Researcher: Let's start with the surface to be covered. The target is region 4 of the bacterial transcription factor sigma-70, from [Eubacterium] siraeum, possibly one domain of a longer chain. The binder is an 81-residue miniprotein whose two long helices lie against target helices that are greasy in places and charged in others.
Target sequence: MTAKEYLSRYHLINIRINQKIDQQRQLRELATNISPSSGGGHSSGVSDKVGTAVAKIATLEQEINAEIDELIRVKAEIERTVSAVSDERLRLILIARYINCKTFEYIACEMHYSYKQICRLHGKALLRMQDVLECPIASVI
Starting binder: DDEEEGKSVVESAKKRMKQLEEERKELKKKLEKVIEKIEKKIEKGGPVTPEDIFQFAVLIFLIILIANTYPKLAKLLKILQ

Predicted structure:
Amino acid sequence: MTAKEYLSRYHLINIRINQKIDQQRQLRELATNISPSSGGGHSSGVSDKVGTAVAKIATLEQEINAEIDELIRVKAEIERTVSAVSDERLRLILIARYINCKTFEYIACEMHYSYKQICRLHGKALLRMQDVLECPIASVI
Amino acid sequence: DDEEEGKSVVESAKKRMKQLEEERKELKKKLEKVIEKIEKKIEKGGPVTPEDIFQFAVLIFLIILIANTYPKLAKLLKILQ
């Protein structure tokens, strides 16, 4: 696993959570906007669609809850791993980028560096993260 | 920001909580209408149909599911702040 792939897990889990919540909302709208018209005298087909939607909603609820728990766990894990990087500037860039989801332009302004300097430091930060991921010395002690 | 990288998890969670709260209010309004429908049927001595009971059960179930998700998002926001 590359350092960038490792660090990107937090944002990706958040995207998955949002997609599942959106899918669940669409299914909730389906389940409640299928009118059970009393004048409809109509089919088990409507009841089957609502039942199918409700079953999918329940499955998504379990998945969403698990993904939220995973998101919290992964944030803490990444923060611990980043803390093993000795250079404070690199740690600040990694947290701002991968936890706080800031753009490189924003980070450059906040830290009073040029955009080019931030991109160079970010590349260095990824190399140091790769070293930490391949040899996590702190867990041995 | 025109990329997903500029969008924070905090802003995403806040948006989701707002959307869930709005949906919860909508579901409560639908539930109140179903309750009124059932009450009027009982007052008239008419039958409460299986469809009425099913609609009521679906709405209760959906409100409970939102009630389970909302505290987790709120806890997430507390941790992120």
What does each helix touch?

Modeller: In the binder, helix 1 runs along a polar, charged stretch of the target: V9 meets Y10 and N14, S12 and R16 reach N18, R16 also pairs with D22, E23 pairs with R28, and K30 hydrogen-bonds to T32 and N33. Binder helix 2 covers a greasier strip: F54, V58, F61, L62 and L65 lie along V50, V54, A58 and I57, while L76 and I79 reach I72. Near that end, K72 pairs with the target's D69. All of this, outcomes included, is read from computed structures judged at the interface, not from measurements. Whether any of these designs really binds is unknown.

Researcher: The starting design is the current lead, then. Take F54W+L62E, both on binder helix 2. Is the mutant expected to gain, keep or lose binding?

Modeller: Likely to lose it, and by a wide margin, so the lead stays. F54 rests on the target's V50, and L62 on R28 and I57. With both mutations the model can't place the binder reliably, so there are no new contacts to read. One inference is that a charged E62 sits poorly beside greasy I57, but the pair can't be separated.

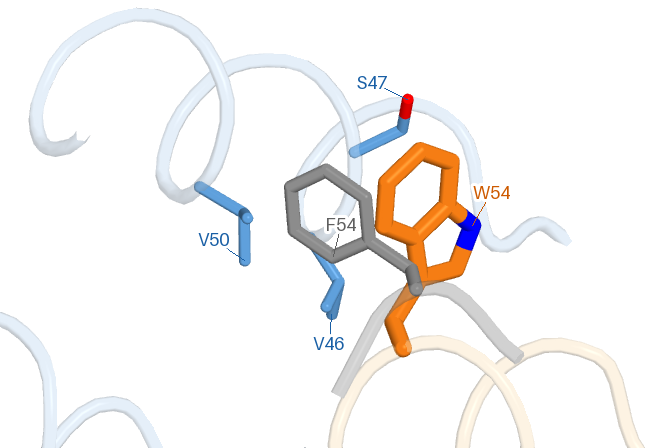
F54W, with the old side chain in gray, the new one in orange and the target's V46, S47 and V50 in blue. Each close-up shows one of several predicted models, with close polar atoms joined by dashes; the text goes by what most predictions agree on, which may be fewer bonds.

Researcher: Now S8H+L62K. S8 is in the loop before helix 1 and grazes the target's N100 and C101. Keep the mutant or drop it?

Modeller: Drop it; predicted binding suffers badly. Again the complex has no dependable placement, so the fate of either side chain is unknown. L62 was lying against the target's R28, and a lysine there would bring positive charge towards positive charge, which may hurt. The histidine could be at fault just as well.

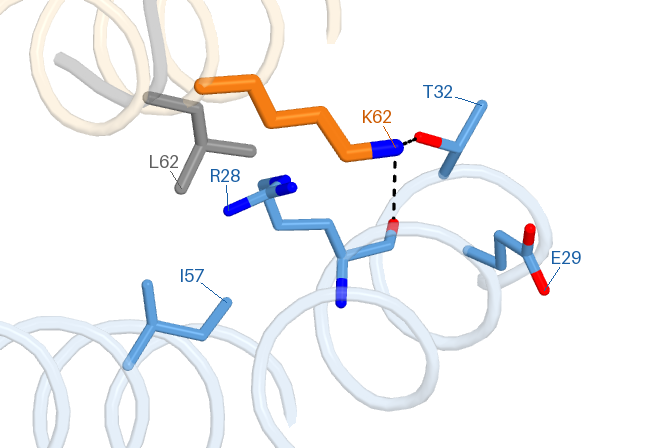
L62K, shown with the target's R28, E29, T32 and I57.

Researcher: Next is V9P+L27Y. V9 opens helix 1, against the target's Y10 and N14; L27, further along, only brushes T32. How does the mutant rank against the current lead?

Modeller: The mutant is predicted to be far stronger, and it becomes the current lead with both mutations carried forward. P9 keeps Y10 and N14 and adds the target's L71. Y27 now lies against T32 and hydrogen-bonds to R28. Nearby, S8 settles on C101 and V58 on A31, while E23, F54 and L65 each give up a packing contact. Tyrosine offers both a ring and a polar hydroxyl, which plausibly suits a threonine beside an arginine. How the gain divides between the two mutations is open.

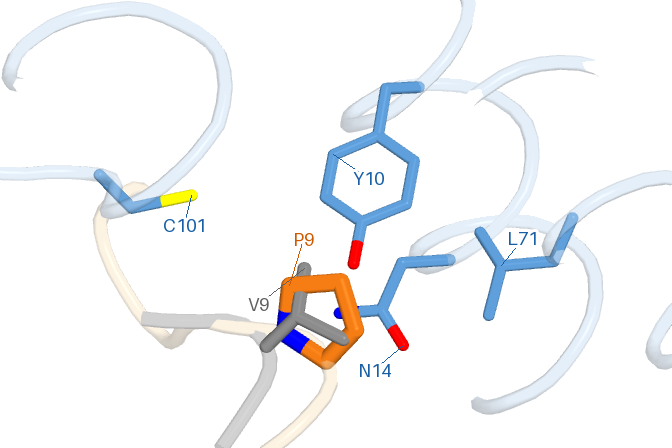
V9P, shown with the target's Y10, N14, L71 and C101.

Researcher: On that new lead, L62V shortens a greasy side chain in helix 2. Would it gain, keep or lose binding?

Modeller: Likely to keep it, about level with the lead, which stays as it is. L62 now rests on the target's R28; V62 does too, and also reaches T32. E23, F54 and L59 pick up small contacts, while Y27 loses its hydrogen bond to R28. Both side chains are greasy and uncharged, which may be why the swap costs so little.

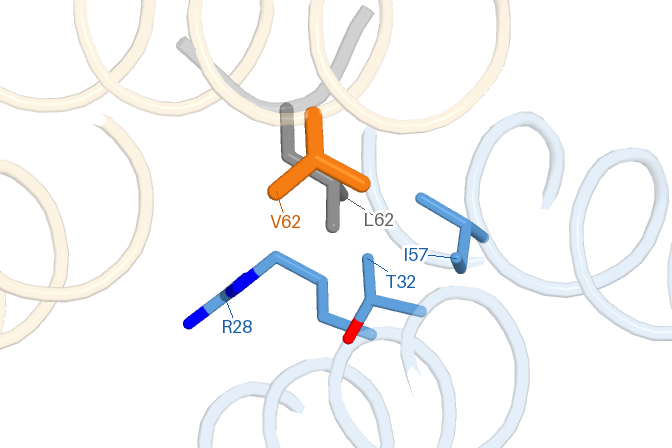
L62V, shown with the target's R28, T32 and I57.

Researcher: R16Y+Q55F puts an aromatic on each helix. In the lead, R16 lies on the target's I21 and pairs with E61, and Q55 just grazes I34. Keep or drop?

Modeller: Drop it; the predicted loss is large. The model finds no reliable placement for this mutant, so there are no contacts to explain the failure, and nothing says which aromatic is to blame.

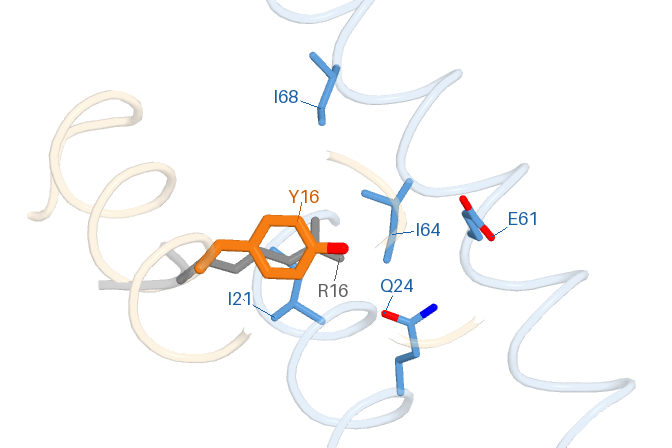
R16Y, shown with the target's I21, Q24, E61, I64 and I68.

Researcher: P9V restores valine at the start of helix 1 but leaves Y27 in place. Which ranks higher, mutant or lead?

Modeller: The lead is predicted to bind more strongly, so P9 stays. V9 still touches the target's Y10 and N14 but loses L71, and S8 comes away from C101. E23, F54 and L65 gain contacts, yet the mutant ranks worse. With Y27 constant, this isolates the proline as helpful. Its rigid ring is well suited to the first turn of a helix, which may be the reason.

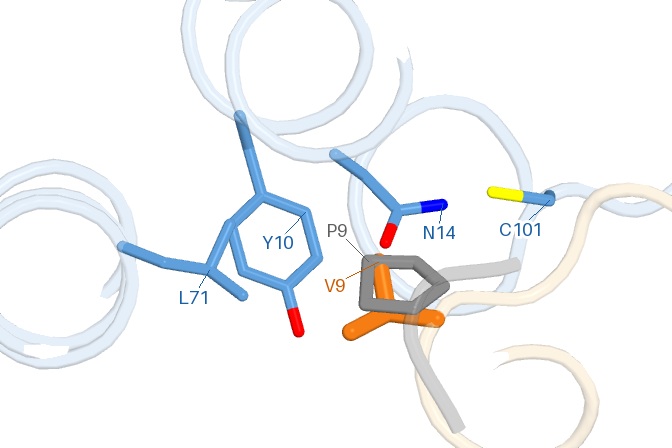
P9V, shown with the target's Y10, N14, L71 and C101.

Researcher: Q19I swaps a polar side chain for a greasy one in helix 1, where Q19 hardly meets the target's R25. Gain, keep or lose?

Modeller: Likely to keep binding much as it is; the lead doesn't change. I19 does lie more firmly against R25, but a greasy side chain gets little from a charged partner, which may be why the extra contact brings no predicted benefit.

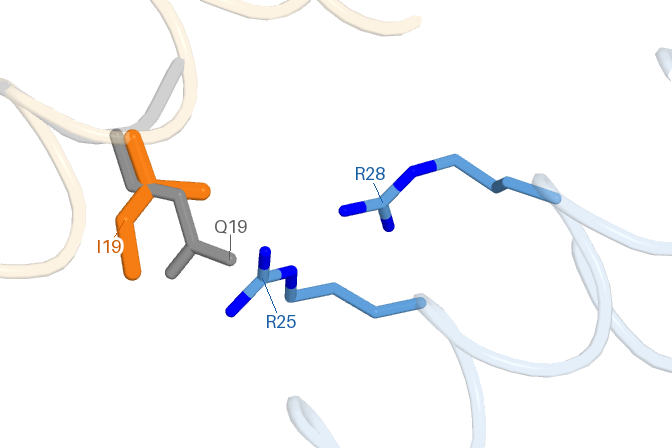
Q19I, shown with the target's R25 and R28.

Researcher: K7M+F61L, then. K7, in the loop, hydrogen-bonds to the target's N14 through its backbone; F61, in helix 2, rests on V54 and I57. Would you keep this mutant?

Modeller: No, drop it; predicted binding falls a long way. M7 keeps the backbone bond to N14. L61 keeps V54 but loses I57, as expected of a smaller side chain without the ring. E23, F54 and L65 make some new contacts, while Y27's bond to R28 and L65's contact with E61 go. Suspicion leans towards F61L, but the pair alone doesn't prove it.

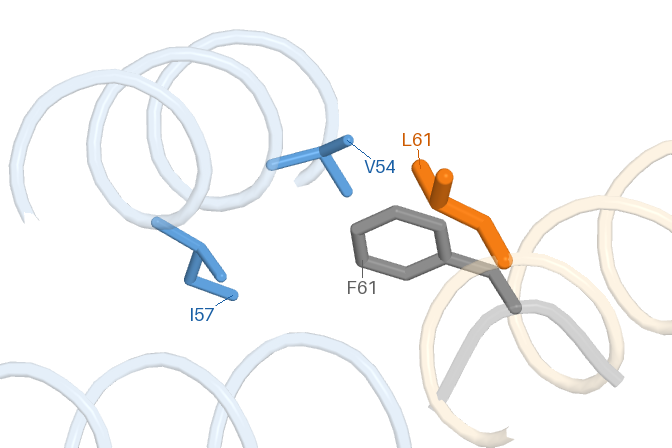
F61L, shown with the target's V54 and I57.

Researcher: F54Y adds a hydroxyl to a helix 2 ring that lies on the target's S47. How does it rank against the lead?

Modeller: Neither is ahead; the two are predicted to be equivalent, and F54 stays. Y54 rests on V46 as well as S47 and hydrogen-bonds to S47. The hydroxyl must give up water to make that bond, which may cancel the gain.

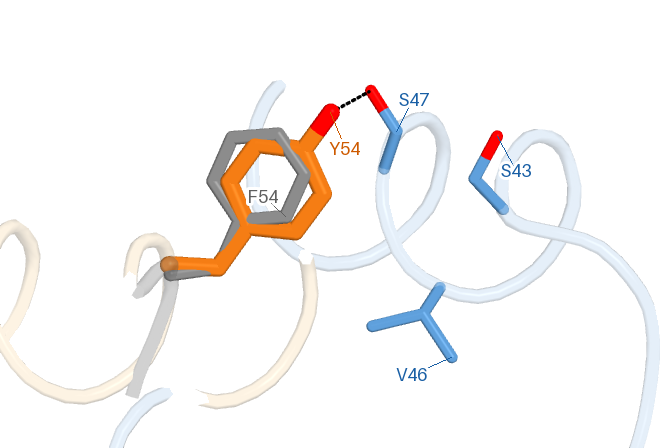
F54Y, shown with the target's S43, V46 and S47.

Researcher: S8H+T69N: S8 sits on the target's C101, and T69, in helix 2, hydrogen-bonds to E61. Is binding expected to rise, hold or fall?

Modeller: To fall, and heavily; the lead stands. Yet the mutated sites look well occupied. H8 hydrogen-bonds to the backbone of the target's N100 and touches N100 and C101, and N69 keeps the bond to E61. Elsewhere, S12 loses its bond to N14, Y27 its bond to R28, and F54 trades S47 for V50. These contacts don't clearly explain so large a drop, nor which mutation causes it.

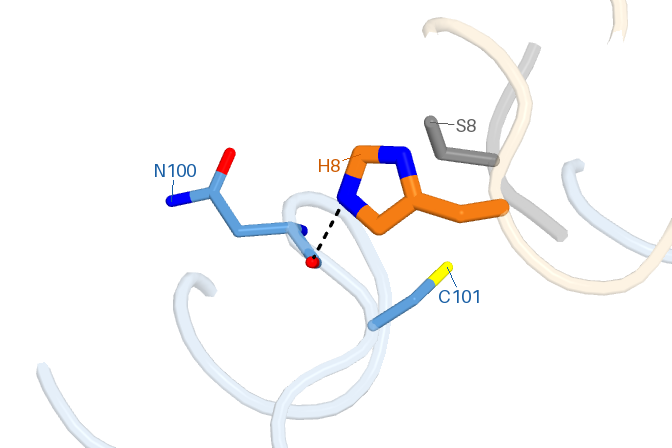
S8H, shown with the target's N100 and C101.

Researcher: K7M on its own, then. Keep or drop?

Modeller: Either way; predicted binding hardly shifts, and the lead keeps K7. The hydrogen bond to the target's N14 comes from the binder's backbone, so it survives the change of side chain. Only Y27's bond to R28 disappears. Since K7M alone is harmless, F61L becomes the likelier cause of the earlier pair's failure.

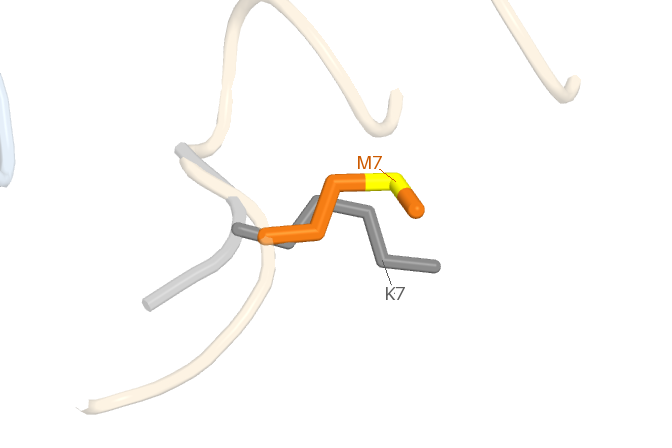
K7M, with no target residue close enough to be drawn.

Researcher: G6A adds one methyl group in the same loop, where G6 only skims the target's C101. Mutant or lead?

Modeller: Neither; they are predicted to be equivalent, and G6 stays. A6 skims H11 instead of C101. Such a small change at the edge of the contact surface has little to act on.

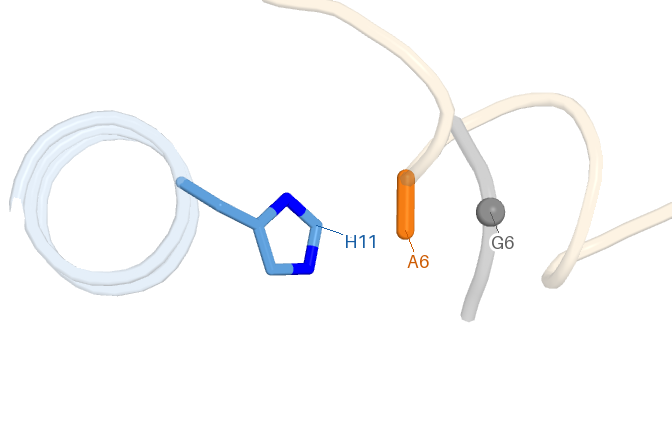
G6A, with the old binder laid onto the new pose and the target's H11 shown.

Researcher: S12N is in helix 1, where S12 hydrogen-bonds to the target's N14 and N18. Asparagine can hydrogen-bond too. Does the mutant gain, keep or lose binding?

Modeller: It is likely to lose some, so S12 stays. N12 keeps both hydrogen bonds, and the only listed loss is Y27's bond to R28, which also vanishes in mutants that hold level. The contacts therefore don't account for the result. Asparagine's greater bulk is a possible reason.

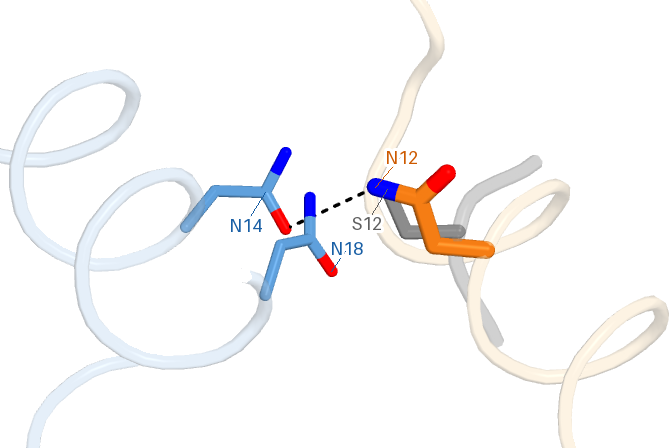
S12N, shown with the target's N14 and N18.

Researcher: What about S12L, a larger and greasier choice at the same place? Keep or drop?

Modeller: Drop it; binding is predicted to be weaker than the lead's. L12 leans on the target's N18 but makes no hydrogen bond to N14 or N18. R16 picks up a bond to N18 and F54 reaches V50, while Y27 loses its bond to R28. A greasy side chain can't satisfy two polar asparagines, which probably contributes.

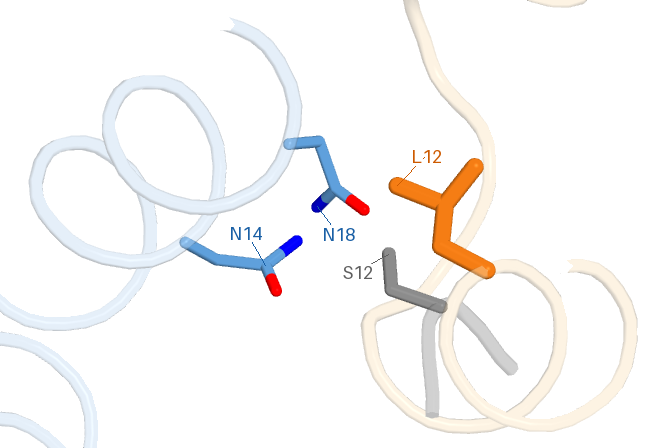
S12L, shown with the target's N14 and N18.

Researcher: K30Y is near the far end of helix 1, where K30 hydrogen-bonds to the target's T32 and N33. How do mutant and lead compare?

Modeller: The lead is predicted to bind more strongly, and K30 stays. Y30 finds no lasting partner on the target, and F54's new contact with V50 doesn't make up for it. Losing two polar contacts is the likely cost.

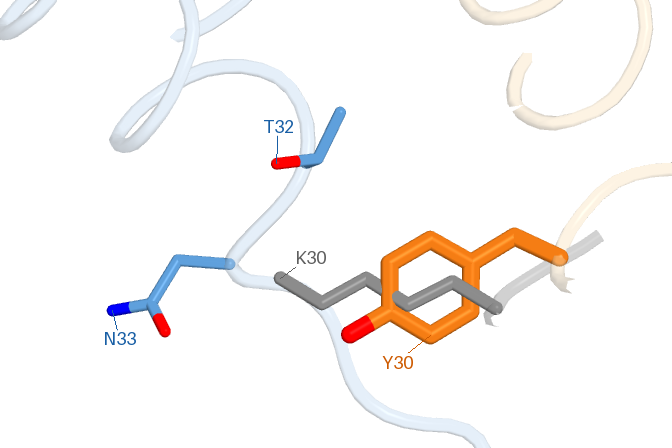
K30Y, shown with the target's T32 and N33.

Researcher: R16M removes a charge in the middle of helix 1, where R16 lies on the target's I21 and pairs with E61. Gain, keep or lose?

Modeller: Likely to keep binding about level, with R16 retained in the lead. M16 gives up the salt bridge to E61 but still rests on I21. Q19 and L65 gain contacts with R25 and I57, and Y27 loses its bond to R28. Methionine's greasy contact with I21 may offset the lost charge pair.

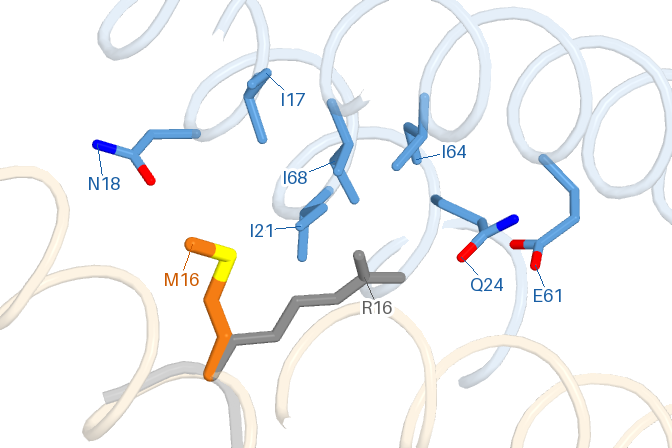
R16M, shown with the target's I17, N18, I21, Q24, E61, I64 and I68.

Researcher: Y27S cuts the helix 1 tyrosine, which touches the target's T32 and R28, down to a small polar side chain. Would you keep it?

Modeller: Drop it; predicted binding drops sharply. S27 has no steady contact with the target, and F54 merely trades S47 for V50. Mutants that lose only the Y27 bond to R28 can hold level, so the missing bulk of the ring against T32 is the better guess.

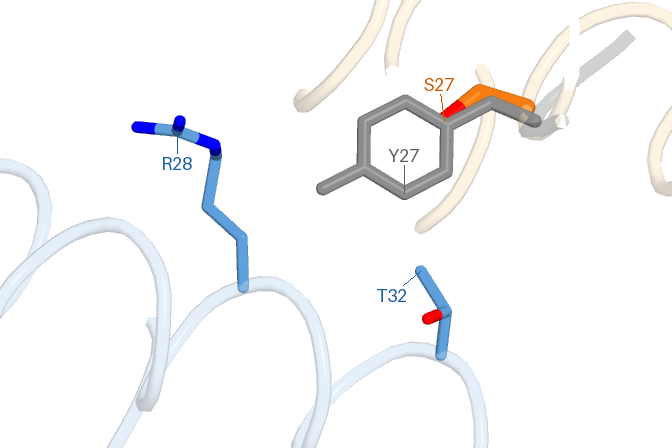
Y27S, shown with the target's R28 and T32.

Researcher: N68R puts a long, positive side chain in helix 2, where N68 has no steady partner. How does it rank?

Modeller: The mutant is predicted to be stronger, so it becomes the current lead and carries R68 forward with P9 and Y27. R68 forms a salt bridge with the target's E61, and this attraction of opposite charges is the likely reason. It outweighs some costs: T69 loses its hydrogen bond to E61, and R16 now lies near the like-charged R25. E23 also reaches R25, and F54 moves from S47 to V50.

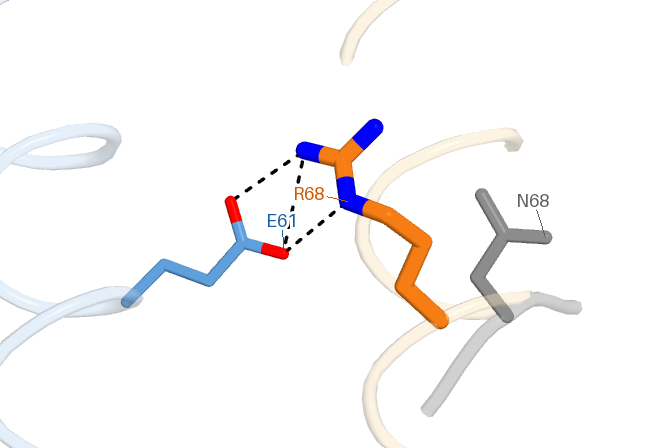
N68R, shown with the target's E61.

Researcher: On this lead, K72R exchanges one positive side chain for another in helix 2. K72 touches the target's N65 and I68 and pairs with D69. Gain, keep or lose?

Modeller: Likely to keep binding as it is; K72 remains. R72 holds the salt bridge to D69 and adds a hydrogen bond to N65, but loses I68. The positive charge, which both side chains supply, may be what counts.

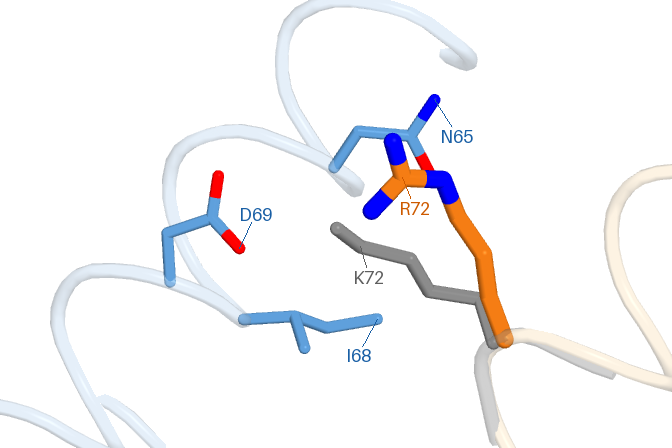
K72R, shown with the target's N65, I68 and D69.

Researcher: Which design stands best overall?

Modeller: The lead carrying V9P+L27Y+N68R, predicted to be far stronger than the starting design.
Final binder: DDEEEGKSPVESAKKRMKQLEEERKEYKKKLEKVIEKIEKKIEKGGPVTPEDIFQFAVLIFLIILIARTYPKLAKLLKILQ

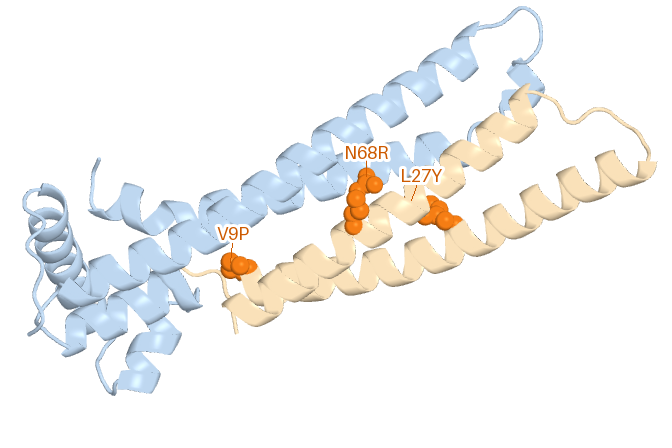
The whole final complex, with the target in pale blue, the binder in pale orange and the side chains that differ from the start as orange spheres.

Researcher: So what does this target want from a binder?

Modeller: The predictions favor a helix 1 that is polar where the target is polar. Position 9, against Y10 and N14, does better with proline than valine. Position 12 favors small, polar serine beside N14 and N18; asparagine and leucine both rank worse. Position 27 wants a side chain with reach, and tyrosine far outranks serine against T32 and R28. Position 30 favors lysine over tyrosine near T32 and N33.

On helix 2, F54, V58, F61, L65, L76 and I79 supply greasy cover for V50, V54, A31, I57 and I72. F61 looks worth keeping, since its change to leucine was in a pair that failed badly while its partner was harmless alone. Position 62 accepts leucine or valine; glutamate and lysine each appeared in failed pairs, so avoiding charge there is sensible but unproven. Positive side chains suit position 68, facing E61, and position 72, facing D69.

Some positions are forgiving: 6, 7 and 19 tolerate the single changes tried, 16 accepts methionine and 54 accepts tyrosine. Histidine at position 8 is a caution only, having failed twice, each time with a partner. And a longer list of contacts doesn't guarantee a better predicted binder: several mutants gain contacts and still fall behind.